The target is a Rieske domain-containing protein from Muribaculaceae.

Target sequence: MKAKFIGTAIALAICGMLNSCETVDDDRIPYNGVYIDLGNLSYWQIYGVHYLGDYNRFIKEDRIPSNFHYNVTAETGFGGVLLVTGIDNTPLAYDLSCPVEIKRNIRVQFNPDTRIATCPVCHSEYDVCEFGGSPISGDAKRHRWGLRPYVVVPAIDGGYKIRQR

Starting minibinder: DEEEEYARLEAEFTRIFSLFETDGAEAEREAEALLRRYRGSDNPYAQFLYDRLKNYLKGYRKYRRYRRRRRRRRRRSRRSRSRSQ

The two are predicted to dock like this:
């Protein structure tokens, strides 16, 4: 075995570990489709988000929000979708499932006053309004595990659509 | 008939949201009145709409205060630098 190959392997391992330490892993929640149509302005007014601290949740299997009509094409991801207003006043969306627990029914809870999402089981905290669902405390921070993000795209009828990236 | 009641509730709250676009002061007064009417409702959709409007109004007031404070802080910062030099 040549010493040159050993030195190269060590250098690559160190670079890999440094990149992992600096990078939040936001891909731990299993893929499920996401499509939520709030493109109608009246729907966006009721079910959308408007100011910092505003939020809503979309969980098709639980029929949340109340009286929201899910058609056959609507999908709410793995644990559901959390919709919030970001600090720049743009809408942001994430899967509700905690990336530590990875269970469809263990969902982060958003506090509109602190603007932090918290897992009720492991108590990890996530910054959903400024830092893209990045972990700020708990097991999630220790491992650099973030919420799975989705995109919120403007629609021609004045509202928005929420989709998988 | 539940579907018609839900449609009436939705229309009632939608009108208030739309009013914020044209007359914020009137919208604020009407939002307060609507919140008083539906406070403690046992209708799940009315309670959802109540919570949505309540949170919207809270955010609207915070944003308005933030804007006013930001303008005052800019004025104080300019005056403070001028005086301390």
């Amino acid at each position: 075995m040549k010493a040159k190959f050993i030195g190269t392997a060590i250098a690559l391992a160190i670079c890999g570990m440094l990149n992992s330490c600096e990078t939040v892993d936001d891909d731990r929640i299993p893929y499920n489709g996401v499509y939520i149509d709030l493109g109608n302005l009246s729907y966006w007014q009721i079910y959308g988000v408007h100011y910092l601290g505003d939020y809503n949740r979309f969980i098709k299997e639980d029929r949340i929000p109340s009286n929201f009509h899910y058609n056959v094409t609507a999908e709410t991801g793995f644990g559901g979708v959390l919709l919030v207003t970001g600090i720049d006043n743009t809408p942001l969306a994430y899967d509700l499932s905690c990336p530590v627990e990875i269970k469809r029914n263990i969902r982060v809870q958003f506090n509109p006053d602190t603007r932090i999402a918290t897992c009720p089981v492991c108590h990890s905290e996530y910054d959903v309004c400024e830092f893209g669902g990045s972990p700020i405390s708990g097991d999630a921070k220790r491992h650099r595990w973030g919420l799975r993000p989705y995109v919120v795209v403007p629609a021609i009828d004045g509202g928005y659509k929420i989709r998988q990236r | 008939d539940e579907e018609e009641e839900y449609a009436r509730l939705e229309a009632e709250f939608t009108r208030i949201f739309s009013l914020f676009e044209t007359d914020g002061a009137e919208a604020e007064r009407e939002a307060e009145a609507l919140l008083r009417r539906y406070r403690g409702s046992d209708n799940p959709y009315a309670q959802f709409l109540y919570d949505r409007l309540k949170n919207y109004l809270k955010g609207y007031r915070k944003y308005r205060r933030y804007r006013r404070r930001r303008r005052r802080r800019r004025r104080r910062s300019r005056r403070s630098r001028s005086r301390s030099q």

All structures and changes in binding described here are computer predictions, not laboratory measurements.

The first round puts glutamine in place of the binder's Tyr63, and the variant is predicted to bind far less strongly than the starting design. Tyr63, in helix 3, rests against the target's Tyr51. With glutamine, no reliable binding arrangement emerges, which suggests that a flexible amide is a poor substitute for the ring.

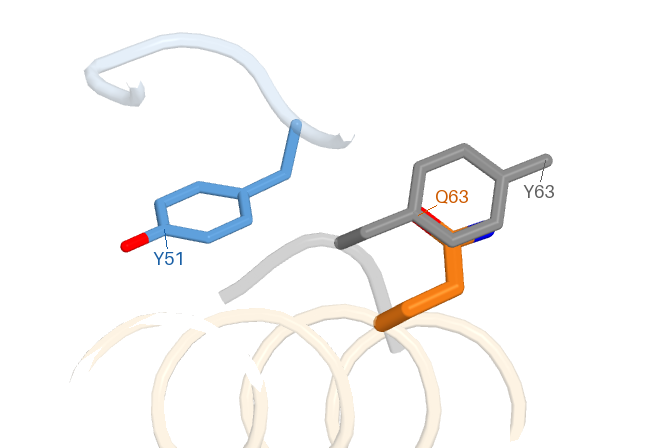
Glutamine in place of Tyr63 beside the target's Tyr51, with the old side chain gray, the new one orange and the target blue. Each close-up shows one of several predicted models, with close polar atoms joined by dashes; the discussion ignores those that don't recur across predictions.

With leucine in place of Phe17, predicted affinity falls steeply. This helix 1 phenylalanine lies against the target's Gln45 and Ile46, whereas the variant cannot be placed with confidence. Leucine is also hydrophobic, so size or flatness may matter here.

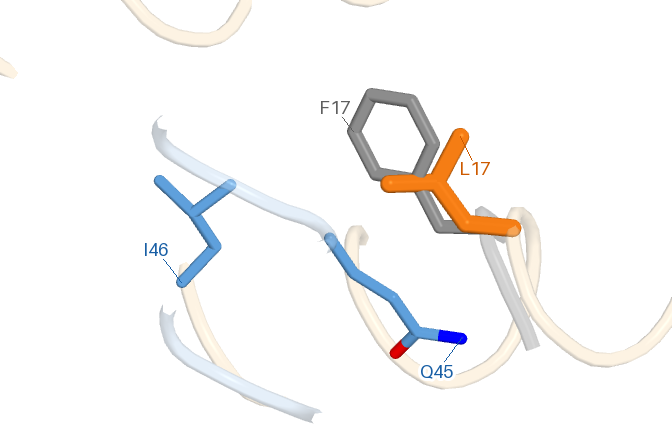
Leucine in place of Phe17, near the target's Gln45 and Ile46.

Tryptophan in place of Tyr56 is expected to impair binding severely. The helix 3 tyrosine contacts the target's His50 and Tyr51. The variant's position is uncertain, perhaps because the bulkier double ring fits poorly against them.

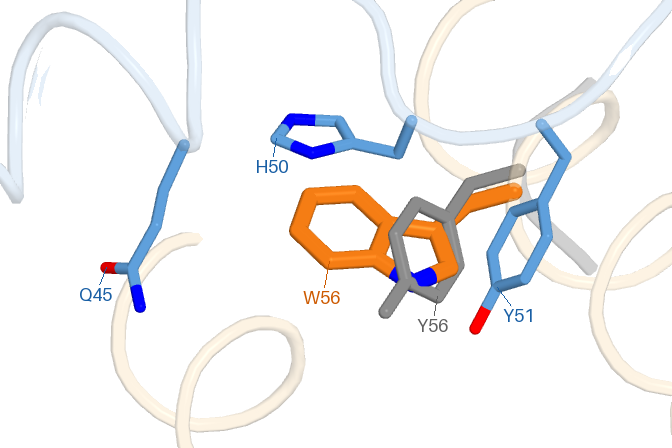
Tryptophan in place of Tyr56, with the target's Gln45, His50 and Tyr51.

The next round combines serine in place of Tyr45 with leucine in place of Phe48, and predicted binding is much weaker. In helix 3, Tyr45 hydrogen-bonds to the target's Tyr47 and touches Ser66 and Asn67, while Phe48 meets the target's Tyr47 and Pro65. Removing both rings leaves no dependable complex, though either loss could be responsible.

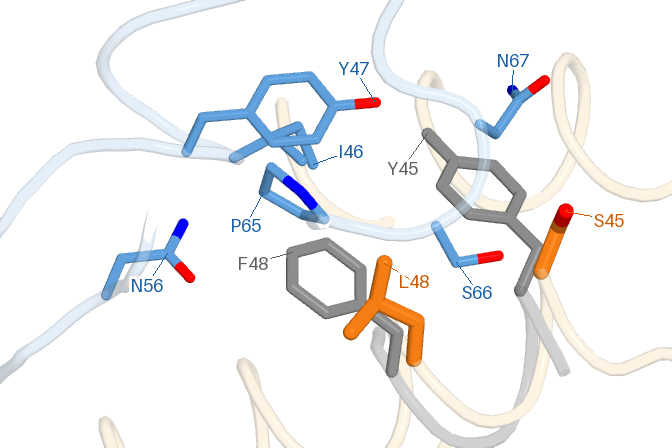
Serine at 45 and leucine at 48, overlaid on the earlier pose near the target's Tyr47, Pro65, Ser66 and Asn67.

Asparagine in place of Tyr6, methionine in place of Phe13 and histidine in place of Phe48 together bring a large drop in computed affinity. In helix 1, Tyr6 leans on the target's Asn67 and Phe13 only grazes Ile46. The variant has no clear placement. Histidine may be too small and polar for position 48, but its effect is not isolated.

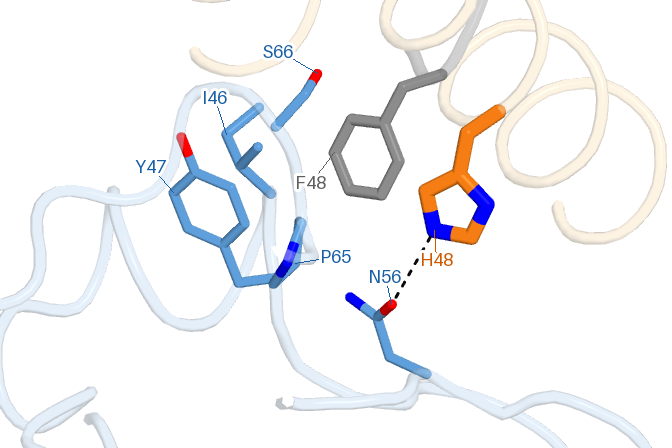
Histidine in place of Phe48, near the target's Tyr47 and Pro65.

Tryptophan in place of Phe13, isoleucine in place of Phe48 and histidine in place of Lys62 probably weaken binding greatly. Again no convincing complex forms. Lys62, in helix 3, has no lasting target contact, so suspicion falls on added bulk at 13 or the missing ring at 48.

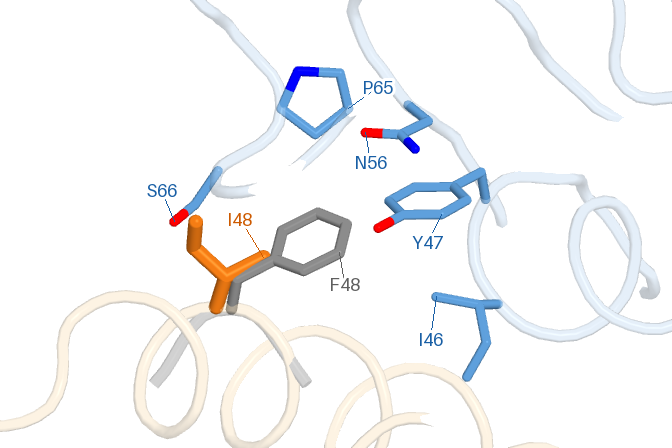
Isoleucine in place of Phe48, overlaid on the earlier pose near the target's Tyr47 and Pro65.

A variant with tryptophan in place of Tyr6, glutamate in place of Tyr45 and tyrosine in place of Phe48 is modelled as binding far less well. Its contacts cannot be read reliably. Position 48 keeps a ring, but a charge replaces the one beside the target's Tyr47, Ser66 and Asn67, which may be costly.

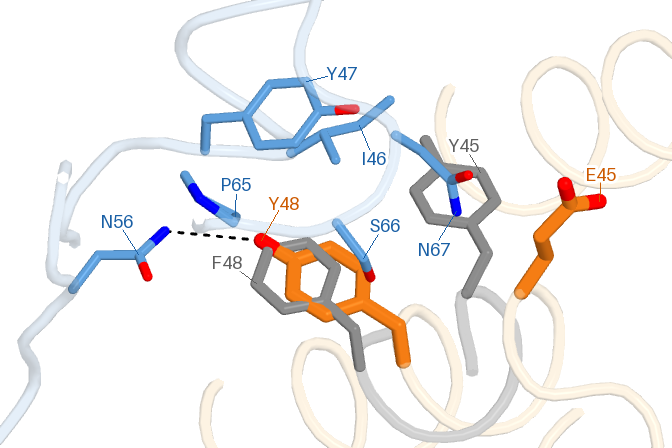
Glutamate at 45 and tyrosine at 48, with the target's Tyr47, Pro65, Ser66 and Asn67.

For tyrosine in place of Phe17, methionine in place of Tyr45 and glutamate in place of Lys62, predicted affinity declines. Tyr17 still meets the target's Gln45 and Ile46, Glu62 makes no steady contact, and the binder's Thr14 now reaches the target's Ser42. Met45 retains only the contact with Asn67, so losing those with Tyr47 and Ser66 is a plausible cause.

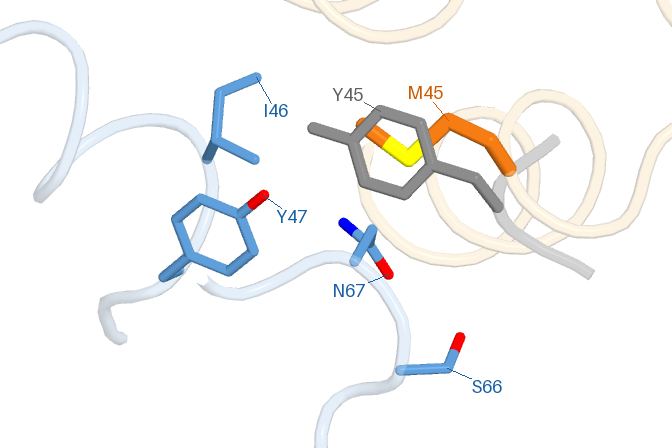
Methionine in place of Tyr45, near the target's Tyr47, Ser66 and Asn67.

Lysine in place of Arg52, with valine in place of Lys58, is expected to reduce binding sharply. Both sit in helix 3. Arg52 forms a salt bridge with the target's Asp54 and hydrogen-bonds to the backbone of its Ile46, Gly48 and Tyr55. Lysine keeps only the bridge and the Gly48 bond, while valine gives up Lys58's salt bridge to the target's Asp113. Either loss could contribute, and the starting design remains the working design.

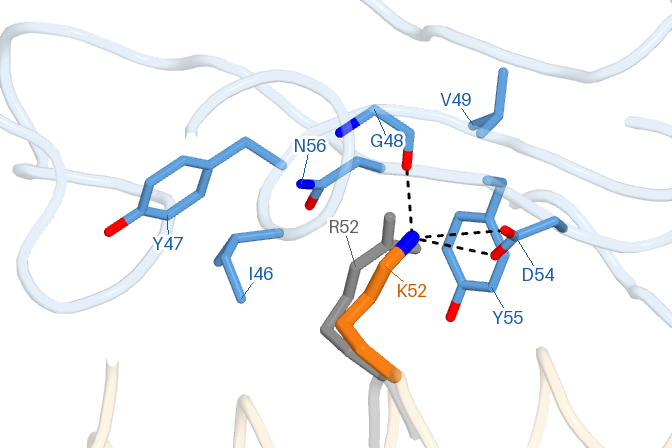
Lysine in place of Arg52, with the target's Ile46, Gly48, Asp54 and Tyr55.

With isoleucine in place of Asn55, the binder is predicted to bind more strongly. The helix 3 asparagine hydrogen-bonds to the target's Asp54 and Gly53 backbone. Isoleucine instead nestles against the target's Asp54 and Tyr55, and the binder's Arg52 gains contact with the target's Asn56. Burying nonpolar surface may be worth more here than hydrogen bonds that water can also supply. This variant becomes the working design.

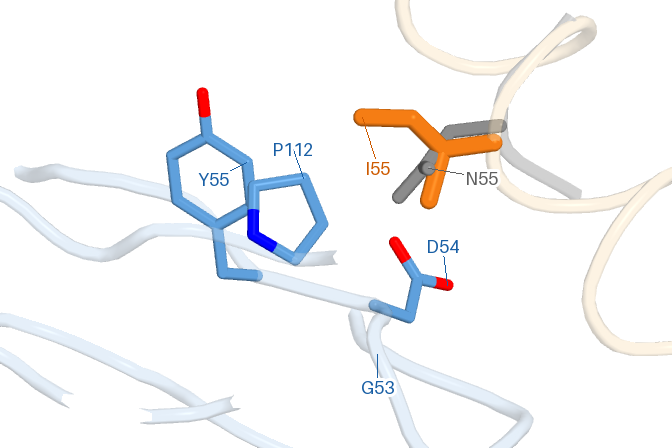
Isoleucine in place of Asn55, near the target's Gly53, Asp54 and Tyr55.

Asparagine in place of Tyr6, paired with methionine in place of Tyr60, raises computed affinity. Asn6 still touches the target's Asn67, and Met60, in helix 3, takes over the contact with the target's Tyr51. The binder's Thr14 and Tyr45 gain packing against the target's Ser42 and Tyr47, respectively. Smaller side chains may let the helices settle closer, though neither replacement can be credited alone. Both are carried forward.

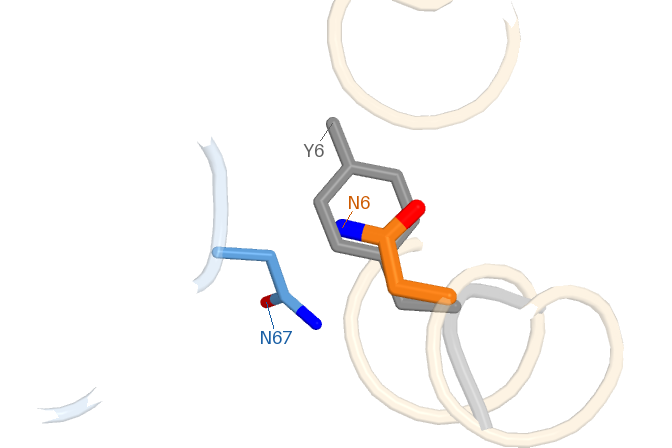
Asparagine in place of Tyr6, beside the target's Asn67.

Tyrosine in place of Glu10, tyrosine in place of Phe48 and lysine in place of Arg52 probably improve binding. In helix 1, Glu10 hydrogen-bonds to the target's Tyr47; Tyr10 instead spreads across Ser42, Tyr43 and Ile46 and bonds to the Tyr43 backbone. Tyr48 preserves packing on the target's Tyr47, Asn56 and Pro65, adding hydrogen bonds to Asn56 and the Ile46 backbone. Lys52 gives up arginine's contacts with those last two residues but holds the target's Asp54, Gly48 and Tyr55.

Tyr48 may thus cover what lysine leaves open. Both appeared separately in unfavorable combinations, a reminder that a group's result does not judge each member. All three replacements enter the working design.

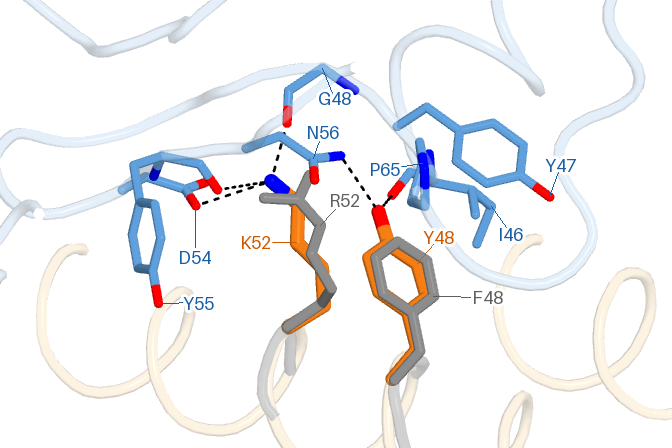
Tyrosine at 48 and lysine at 52, with the target's Ile46, Tyr47, Gly48, Asp54 and Asn56.

Phenylalanine in place of Tyr45 gives about the same predicted binding as the working design. The hydrogen bond to the target's Tyr47 disappears, but the other contacts persist and the ring also reaches Ile46. The binder's Asn6 and Tyr10 gain hydrogen bonds to the target's Asn67 and Ser42, respectively. The ring appears to matter more than its hydroxyl, and Tyr45 stays.

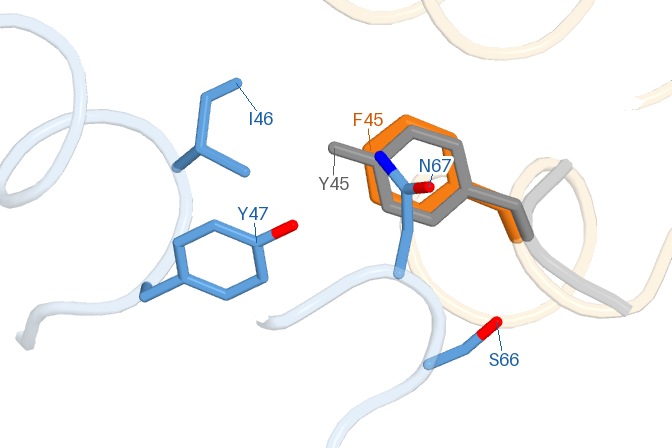
Phenylalanine in place of Tyr45, near the target's Ile46, Tyr47, Ser66 and Asn67.

Phenylalanine in place of Ser84 leaves computed affinity essentially unchanged. Neither residue makes steady target contact from this loop near the binder's end, and the replacement is not kept.

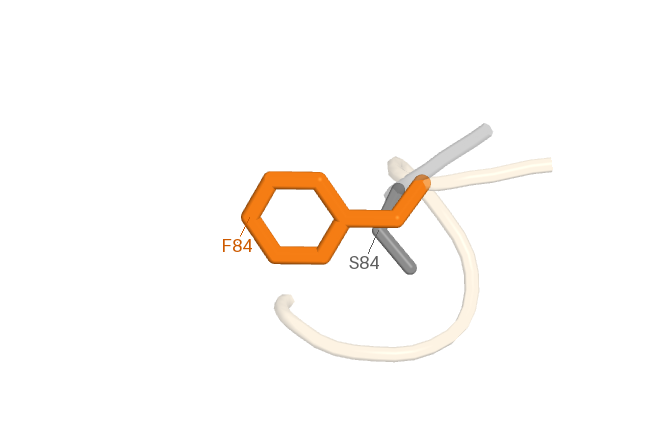
Phenylalanine in place of Ser84, with no target residue close enough to draw.

Glutamate in place of Tyr48, with tryptophan in place of Tyr56, is expected to weaken binding greatly. No trustworthy complex remains. Glutamate removes the ring lying against the target's Tyr47 and Pro65, but Trp56, beside the target's His50 and Tyr51, was already damaging alone, so glutamate's share is unknown.

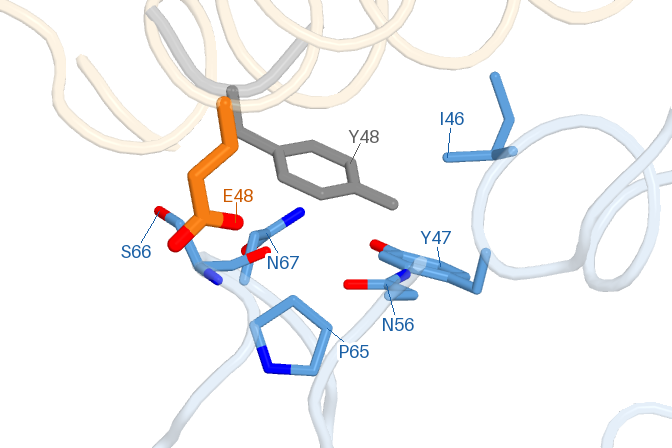
Glutamate in place of Tyr48, overlaid on the earlier pose near the target's Tyr47, Asn56 and Pro65.

The best design overall carries Asn6, Tyr10, Tyr48, Lys52, Ile55 and Met60. It has a confidently modelled interface and is predicted to bind far better than the start.

Final sequence: DEEEENARLYAEFTRIFSLFETDGAEAEREAEALLRRYRGSDNPYAQYLYDKLKIYLKGMRKYRRYRRRRRRRRRRSRRSRSRSQ

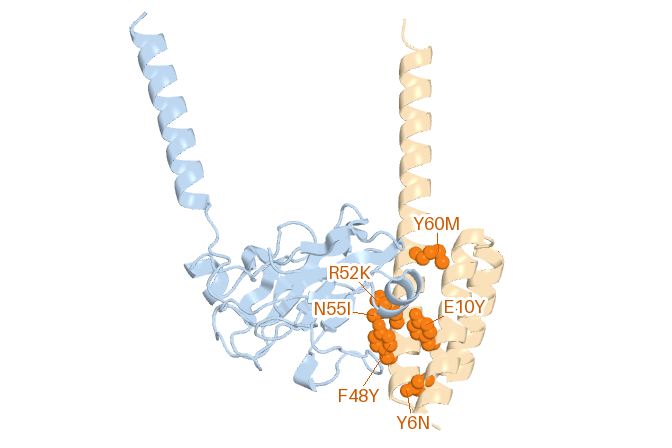
The final complex, with the target pale blue, the binder pale orange and the changed side chains as orange spheres.

Against this target, the predictions favor aromatic rings along binder helices 1 and 3. Tyr10 and Phe17 cover the target helix from Ser42 to Ile46, supported by Thr14, Ser18 and Leu49. Tyrosine or phenylalanine at 45 and tyrosine at 48 engage the target's Tyr47 and its loop from Pro65 to Asn67. Tyr56 and Tyr63 meet the target's Tyr51, although rings are not needed everywhere: the best design has methionine at 60 and asparagine at 6.

The predictions also favor hydrophobic isoleucine at 55, and the best design keeps positive charges at 52 and 58, opposite the target's Asp54 and Asp113. The clearest replacements to avoid are leucine at 17, tryptophan at 56 and glutamine at 63. Giving up tyrosine or phenylalanine at 45 or 48, or the lysine at 58, also looks unfavorable, though that evidence comes only from combined replacements.